# Minibinder edits at the interface with a bacterial Lrp/AsnC family transcriptional regulator

The target is a bacterial Lrp/AsnC family transcriptional regulator.

Target sequence: MTLTDLDTTDYAILHTLQQEGSIANAELARRLSLSPPAVHARVKRLEEQGFIRGYVALLDRERLGFDMLCFIQISLQLHQLEQVMHFRTVVQQIPEVLECHHVTGEYDYLLKVTVRNRQELERLVMEKLTPIPGVARIHTSLVFSEIKASTALPLSQR

Starting binder sequence: MKLDRLNDRFALLSIDLEKTKDGNAATAEYIELDKDGEIIGIREVSGDVKTPNEALQVAKADADKQ

Backbone model:
């Protein structure tokens, strides 16, 4: 359920928080010309209503030794619900898989994956993905550069 | 992100793995770069190989012949 009753102040709060998630409530209040309690109440409501899902740090993967970023496309032969659900469950348990999307087109799933090196990529594909029942094809595309990777939604004042 | 170079002129683009009844079949694509780092070509190579690492070695050997 998505509410459309957000006001201009709510959108300004969301816009700021998705850029500066660690901003202090006092500073956010100052920018919006609101009292800190008013900002606190609005932020709390946005969290409770699910517009804000949480707060996380964004890490630099290359500085942390995750040198490879790949997109992996997977096709399944199986169409039975139990085997499709099994695939989804297994993929959710693989830490190297950052995202898994059910997509239209030639392949069934698109995974975003990070690993430290080629040996770890080989192990992921051959030991974790290939053995999943029903996996028929795995296409791994290496990412040369990340031109843009944004979590910010293009919010605009209505 | 850095290119996964095969040599000075070529870099790995993708590896495809298909499971068959007789085992896996793997292919690789690689790209050619000019002196400014622009992509000027894409090549595909296949061999009788079963793993991503084997496909990579076929691609490296093919790229070294260019």
């Amino acid at each position: 359920m998505t509410l459309t009753d957000l006001d201009t102040t709510d959108y300004a709060i969301l816009h700021t928080l998705q850029q500066e998630g660690s901003i202090a409530n006092a500073e956010l209040a100052r920018r919006l010309s609101l009292s800190p309690p008013a900002v606190h109440a609005r932020v709390k409501r946005l969290e409770e209503q699910g517009f804000i899902r949480g707060y996380v740090a964004l890490l630099d993967r290359e500085r942390l030794g995750f040198d490879m970023l790949c997109f992996i496309q997977i096709s399944l032969q199986l169409h039975q619900l139990e085997q499709v659900m099994h695939f989804r469950t297994v993929v959710q348990q693989i830490p190297e898989v950052l995202e898994c999307h059910h997509v239209t087109g030639e392949y069934d799933y698109l995974l975003k994956v990070t690993v430290r090196n080629r040996q770890e990529l080989e192990r992921l594909v051959m030991e974790k993905l290939t053995p999943i029942p029903g996996v028929a094809r795995i296409h791994t595309s290496l990412v040369f550069s990340e031109i843009k990777a944004s979590t910010a939604l293009p919010l605009s004042q209505r | 992100m850095k290119l996964d170079r095969l040599n000075d002129r070529f870099a790995l683009l993708s590896i495809d793995l298909e499971k068959t009844k007789d085992g896996n079949a793997a292919t690789a694509e690689y790209i050619e770069l000019d002196k400014d780092g622009e992509i000027i070509g894409i090549r595909e190579v296949s061999g009788d190989v079963k793993t991503p690492n084997e496909a990579l070695q076929v691609a490296k050997a093919d790229a070294d012949k260019q």

Every structure and outcome here is a computed prediction without experimental confirmation.

## The binder's first strand and flanking regions

The first mutant carries N53E in the binder's first helix, where N53 rests against target E122 and hydrogen-bonds to it through the backbone. When the edit is modeled, the complex is about as stable as before, and the starting design stays. E53 still touches E122, and the proximity of two negative charges has no evident net cost.

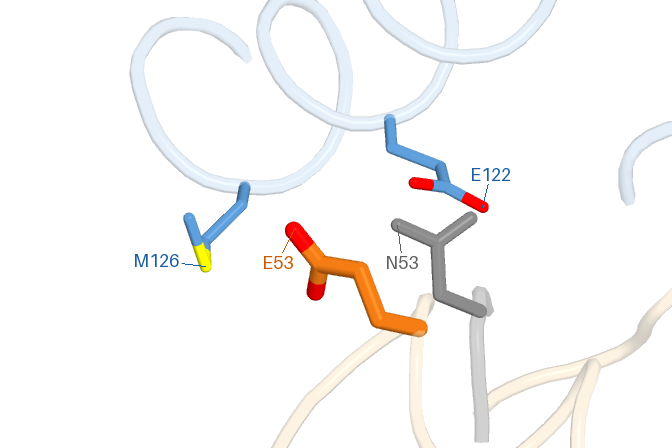
N53E is shown with the old side chain in gray, the new one in orange, and target E122 and M126 in blue. Here and below, any dashes link polar atoms that lie close in one sampled model; the text counts only contacts that most of the models share.

S14Q lengthens a serine in the binder's first strand that only grazes target H139, T140 and S141. Its predicted affinity trails that of the best design so far. The mutant has no reliable placement on the target, so contacts cannot explain the loss.

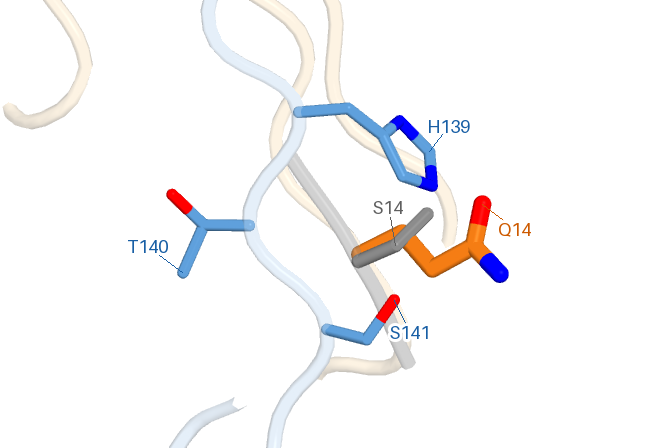
S14Q is shown with target H139, T140 and S141.

K19G removes a strand side chain that lies against target T130 and hydrogen-bonds to the backbone of T130 and V135, while its own backbone pairs with target A136. In predicted standing, this mutant falls far below the best design so far. Its bound arrangement is uncertain, but losing the lysine's bonds and adding glycine's flexibility could loosen this end of the strand.

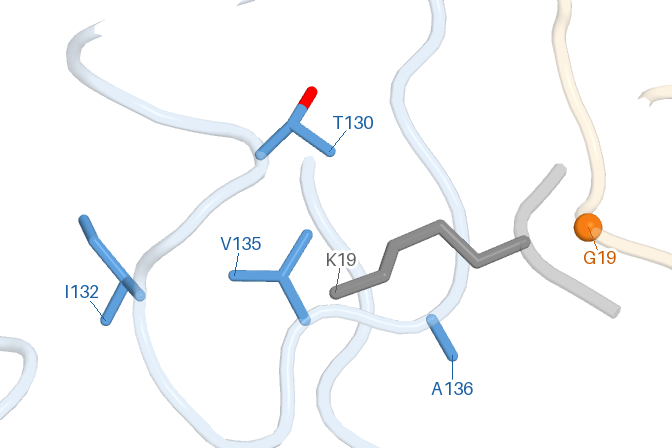
K19G is shown with target T130, I132, V135 and A136.

K2Q changes a binder loop lysine in marginal contact with target E62, V143 and F144. The binder bearing it is predicted to perform like the best design so far, and K2 stays. Q2 touches target E62 and forms a backbone hydrogen bond with F144, apparently to little advantage.

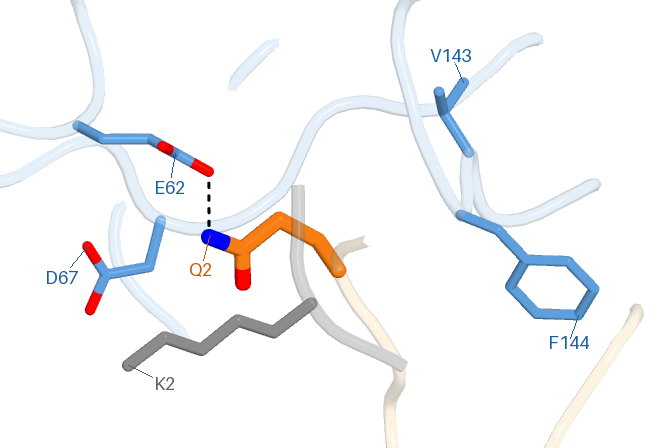
K2Q is shown with target E62, D67, V143 and F144.

L17F puts an aromatic ring at a strand position whose backbone pairs with target I138. The modeled complex is essentially unaffected in stability, so the edit is set aside. The pairing persists, and changes elsewhere may cancel out. Binder E18 gains contact with target R137, and binder T51 and N53 with target M126, while the losses include the backbone bond from binder N53 to target E122.

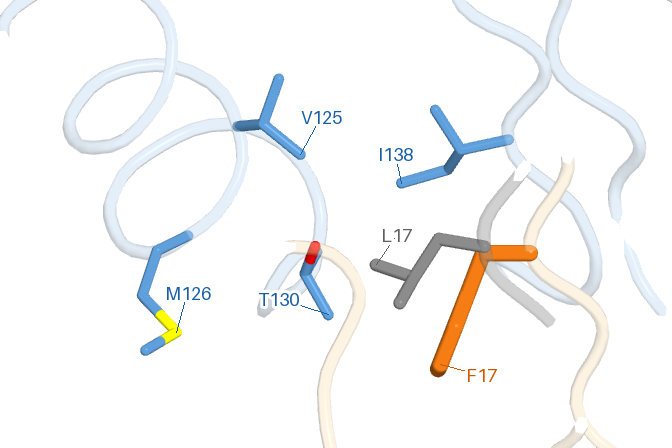
L17F is shown with target V125, M126, T130 and I138.

E18V replaces a strand glutamate that brushes target A136 and R137. The expected affinity roughly equals that of the best design so far, and E18 remains. Valine settles against R137, but binder D16 loses its contact with that arginine and its hydrogen bond to target Y107, possibly an even trade.

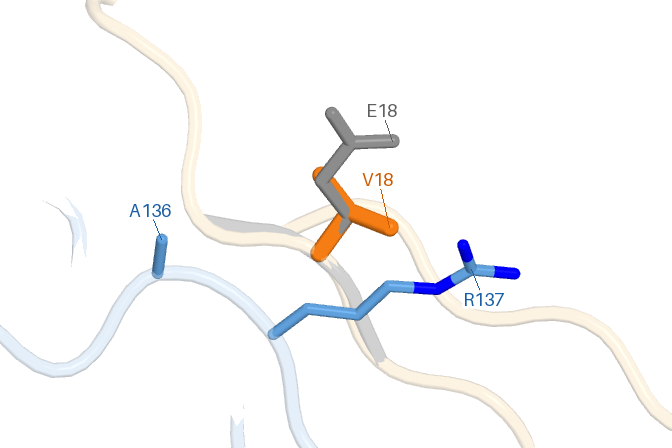
E18V is shown with target A136 and R137.

## The binder's helix and preceding loop

K50R exchanges one positive side chain for another at a loop position that scarcely reaches target M126. The mutant's computed standing matches that of the best design so far, and it is not kept. Arginine remains just as peripheral, which probably explains the tie.

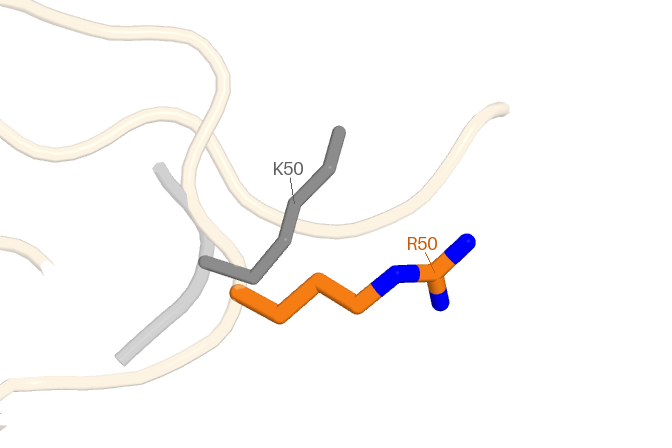
K50R is shown with no target residue near enough to draw.

L56W enlarges a binder helix residue that lies against target R118. The binder bearing it is predicted to outperform the best design so far, and W56 is carried forward. Tryptophan keeps the contact with R118, and binder T51 now meets target M126. The broad indole ring may offer the long arginine side chain a better surface than leucine does.

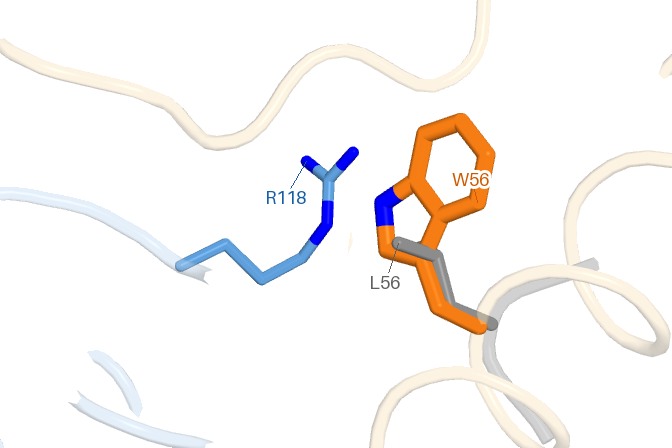
L56W is shown with target R118.

T51S removes a methyl group from a loop residue that hydrogen-bonds to target E122 and touches M126. When it is modeled, the complex is stabilized, so S51 joins W56 in the best design so far. Serine makes both of the same contacts, leaving the gain unexplained, although a smaller, unbranched residue may fit the entrance to the helix more easily.

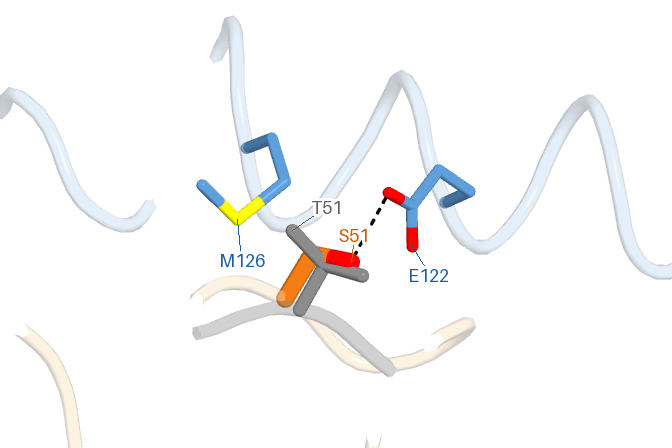
T51S is shown with target E122 and M126.

## Contacts around target H139 and E122

S14Q is now made alongside S51 and W56, with binder S14 still only skimming target H139, T140 and S141. The predicted affinity falls short of that of the best design so far. Glutamine lies against target H139 and S141 and hydrogen-bonds to both. These bonds may not repay the cost of immobilizing a longer polar side chain and stripping away its water.

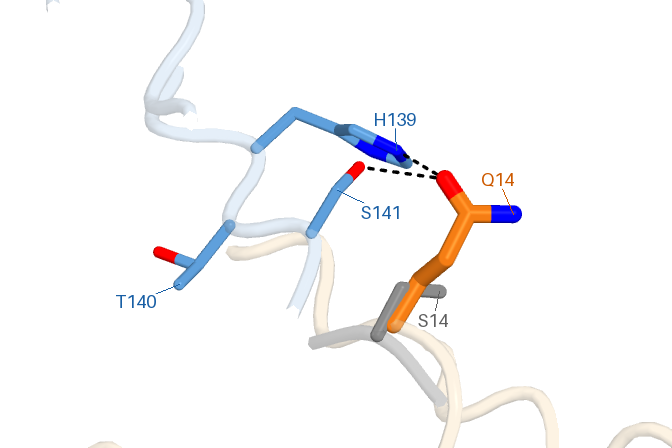
S14Q is shown beside target H139, T140 and S141.

N53R introduces a positive charge where the helix asparagine touches target E122 and bonds to it through the backbone. Against the best design so far, the mutant is computed to underperform by a wide margin. R53 forms a salt bridge with E122, but binder S51 loses its hydrogen bond to that glutamate. Arginine may draw E122 out of a favorable arrangement at the start of the helix, despite the complementary charges.

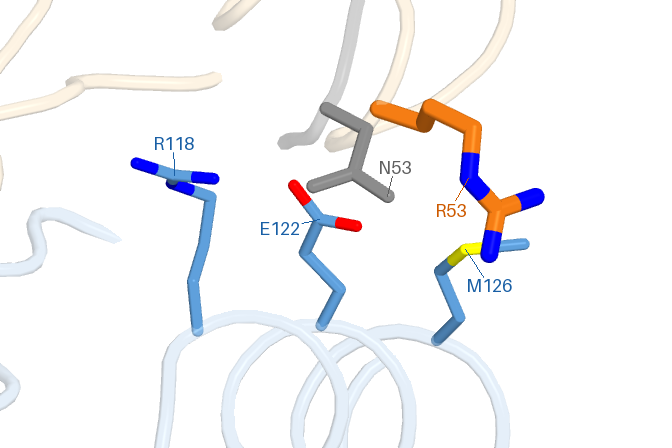
N53R is shown with target R118, E122 and M126.

I15S places a small polar residue where the binder's strand pairs with the backbone of target T140. The resulting binder is predicted to do about as well as the best design so far, and I15 is retained. The pairing survives, and S15 adds a backbone hydrogen bond to target H139. Binder D4 and L12 shift their packing from target L142 to R118, suggesting a rearrangement with no net benefit.

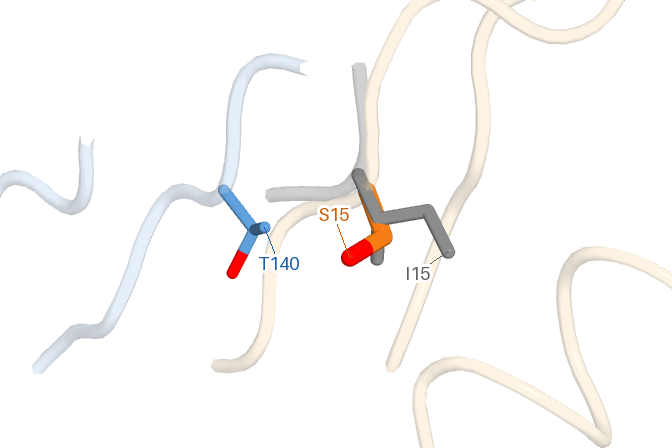
I15S is shown with target T140.

## The strand opposite target R137 and I138

E18S shortens a strand glutamate that, in the current design, leans on target R137. The modeled complex is strongly destabilized, and no trustworthy bound arrangement emerges. Since valine is tolerated here in the starting design, the problem may be less the missing charge than serine's small surface for meeting R137.

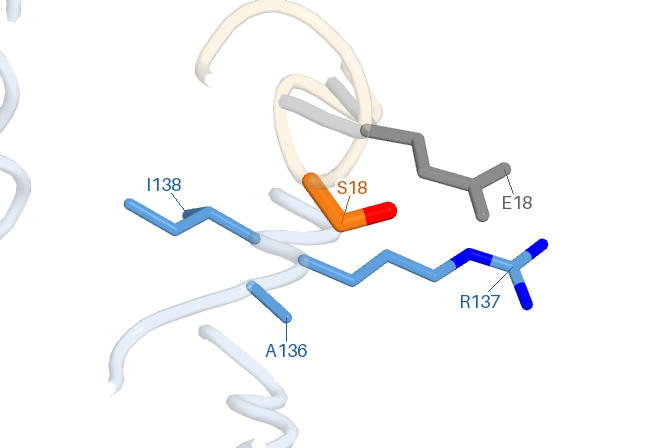
E18S is laid onto the earlier design's pose, with target A136, R137 and I138.

L17Y brings a hydroxyl-bearing ring to the strand position paired with target I138. Its computed affinity lags far behind that of the best design so far. The pairing holds, but binder S51 and N53 both lose their hydrogen bonds to target E122, and N53 replaces S51 against target M126. Given the neutral result for phenylalanine, the hydroxyl may suit this largely nonpolar site poorly, though the two edits are made in different backgrounds.

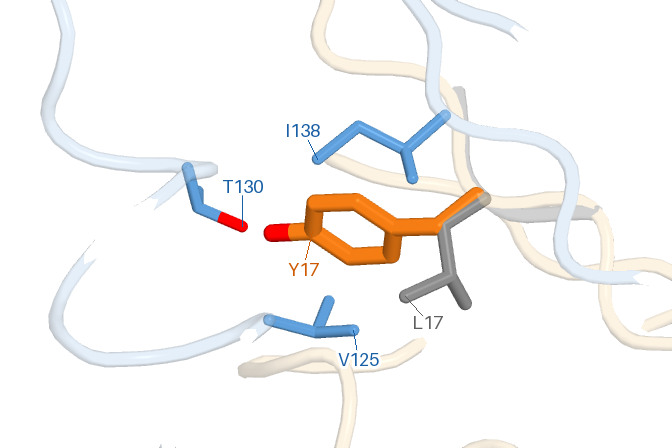
L17Y is shown with target V125, T130 and I138.

D16N neutralizes a strand aspartate that hydrogen-bonds to target Y107 and H139 and forms a salt bridge with R137. The prediction places this mutant below the best design so far. Asparagine preserves both hydrogen bonds but loses the salt bridge and packing with R137, which suggests that the negative charge itself matters.

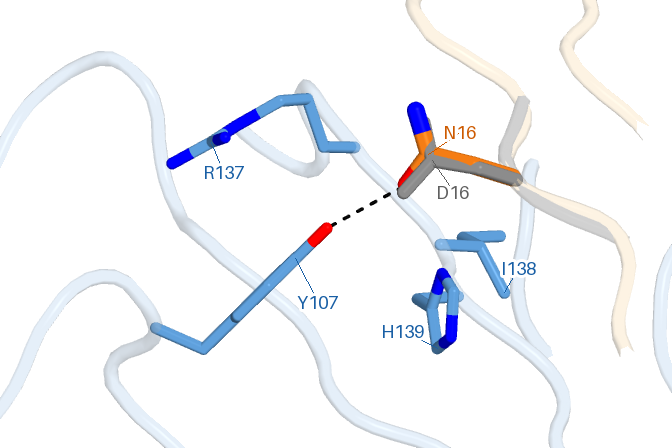
D16N is shown with target Y107, R137, I138 and H139.

## The surface between target M126 and T140

P52W replaces a compact proline at the start of the binder's helix, in contact with target V125 and M126. The binder bearing it is predicted to surpass the best design so far, and W52 is carried forward. Tryptophan keeps those contacts, reaches target R118 and L121, hydrogen-bonds to T140, and bonds to E122 through its backbone. Spanning the target's helix and strand probably outweighs the accompanying loss of the bond between binder S51 and target E122.

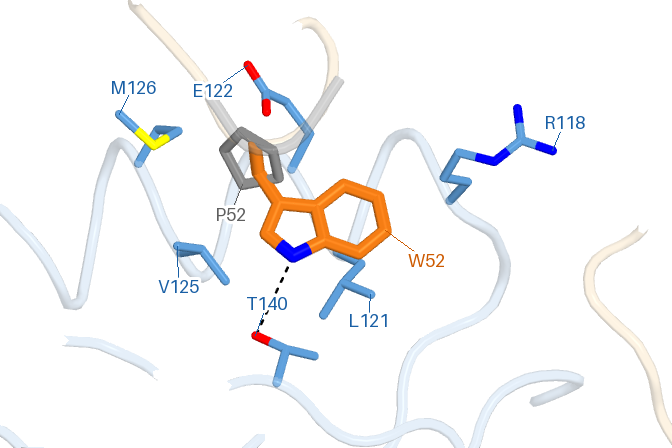
P52W is shown with target R118, L121, E122, V125, M126 and T140.

K50M removes the charge from the loop lysine at the fringe of target M126. When it is modeled, the stability of the complex is about the same, so K50 stays. Methionine also makes little contact, consistent with a position that contributes little to the interface.

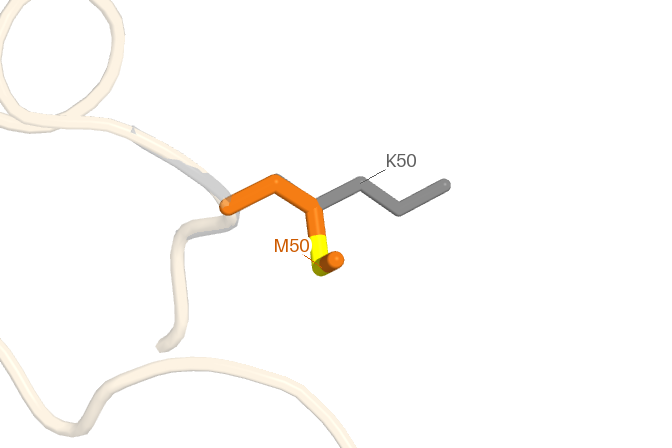
K50M is shown with no target residue within drawing range.

I15M substitutes a longer, flexible side chain at the strand position paired with target T140. The expected affinity trails that of the best design so far, and the edit is dropped. Backbone pairing remains, but binder W52 loses its hydrogen bond to T140. Methionine may disturb the tryptophan's fit; the tolerated serine is smaller and is tested only without W52.

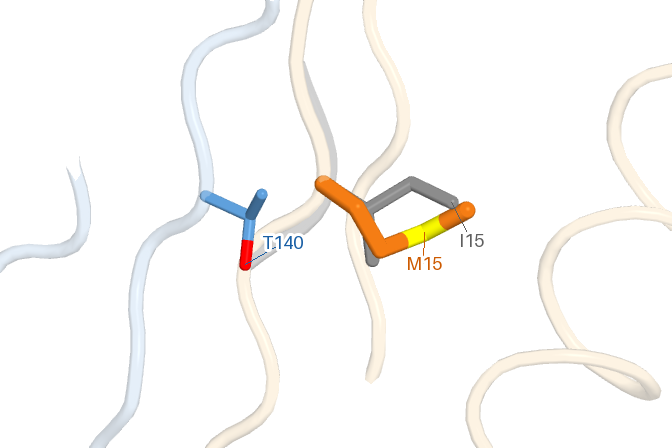
I15M is shown with target T140.

## The whole interface

The best design overall combines T51S, P52W and L56W, and is predicted to bind far better than the starting design, with a confidently modeled interface.

Final binder sequence: MKLDRLNDRFALLSIDLEKTKDGNAATAEYIELDKDGEIIGIREVSGDVKSWNEAWQVAKADADKQ

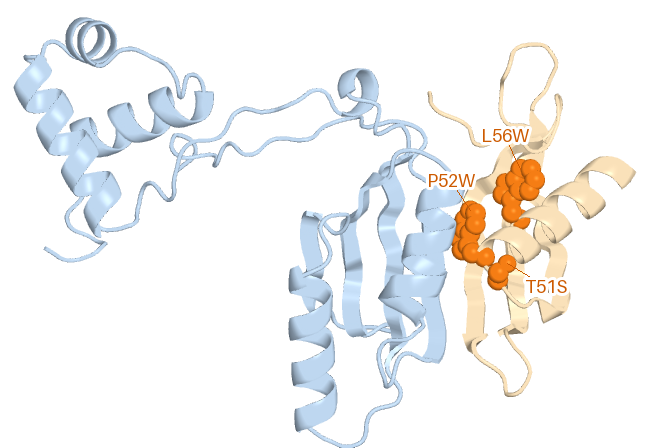
The final complex is shown with the target in pale blue, the binder in pale orange, and the side chains changed by T51S, P52W and L56W as orange spheres.

The predictions favor a binder strand whose residues 13, 15, 17 and 19 pair backbone to backbone with target L142, T140, I138 and A136. Along it, they prefer a small serine at 14, a negative charge at 16 for target R137, a nonpolar residue at 17, more bulk than serine at 18, and a lysine at 19 reaching the backbone of target T130 and V135. Binder M1, L3, L12, L13 and I31 cover target L142 and F144, and binder D4 forms a salt bridge with target R118, although no mutant tests these positions.

Against the target's helix, the predictions favor serine at binder position 51 and tryptophans at 52 and 56, with W52 reaching across to target T140 and W56 resting on target R118. Binder positions 2 and 50 tolerate the edits tried. The predictions disfavor glutamine at 14, methionine at 15 alongside W52, asparagine at 16, tyrosine at 17, serine at 18, glycine at 19 and arginine at 53, even where the new side chain adds a hydrogen bond or salt bridge.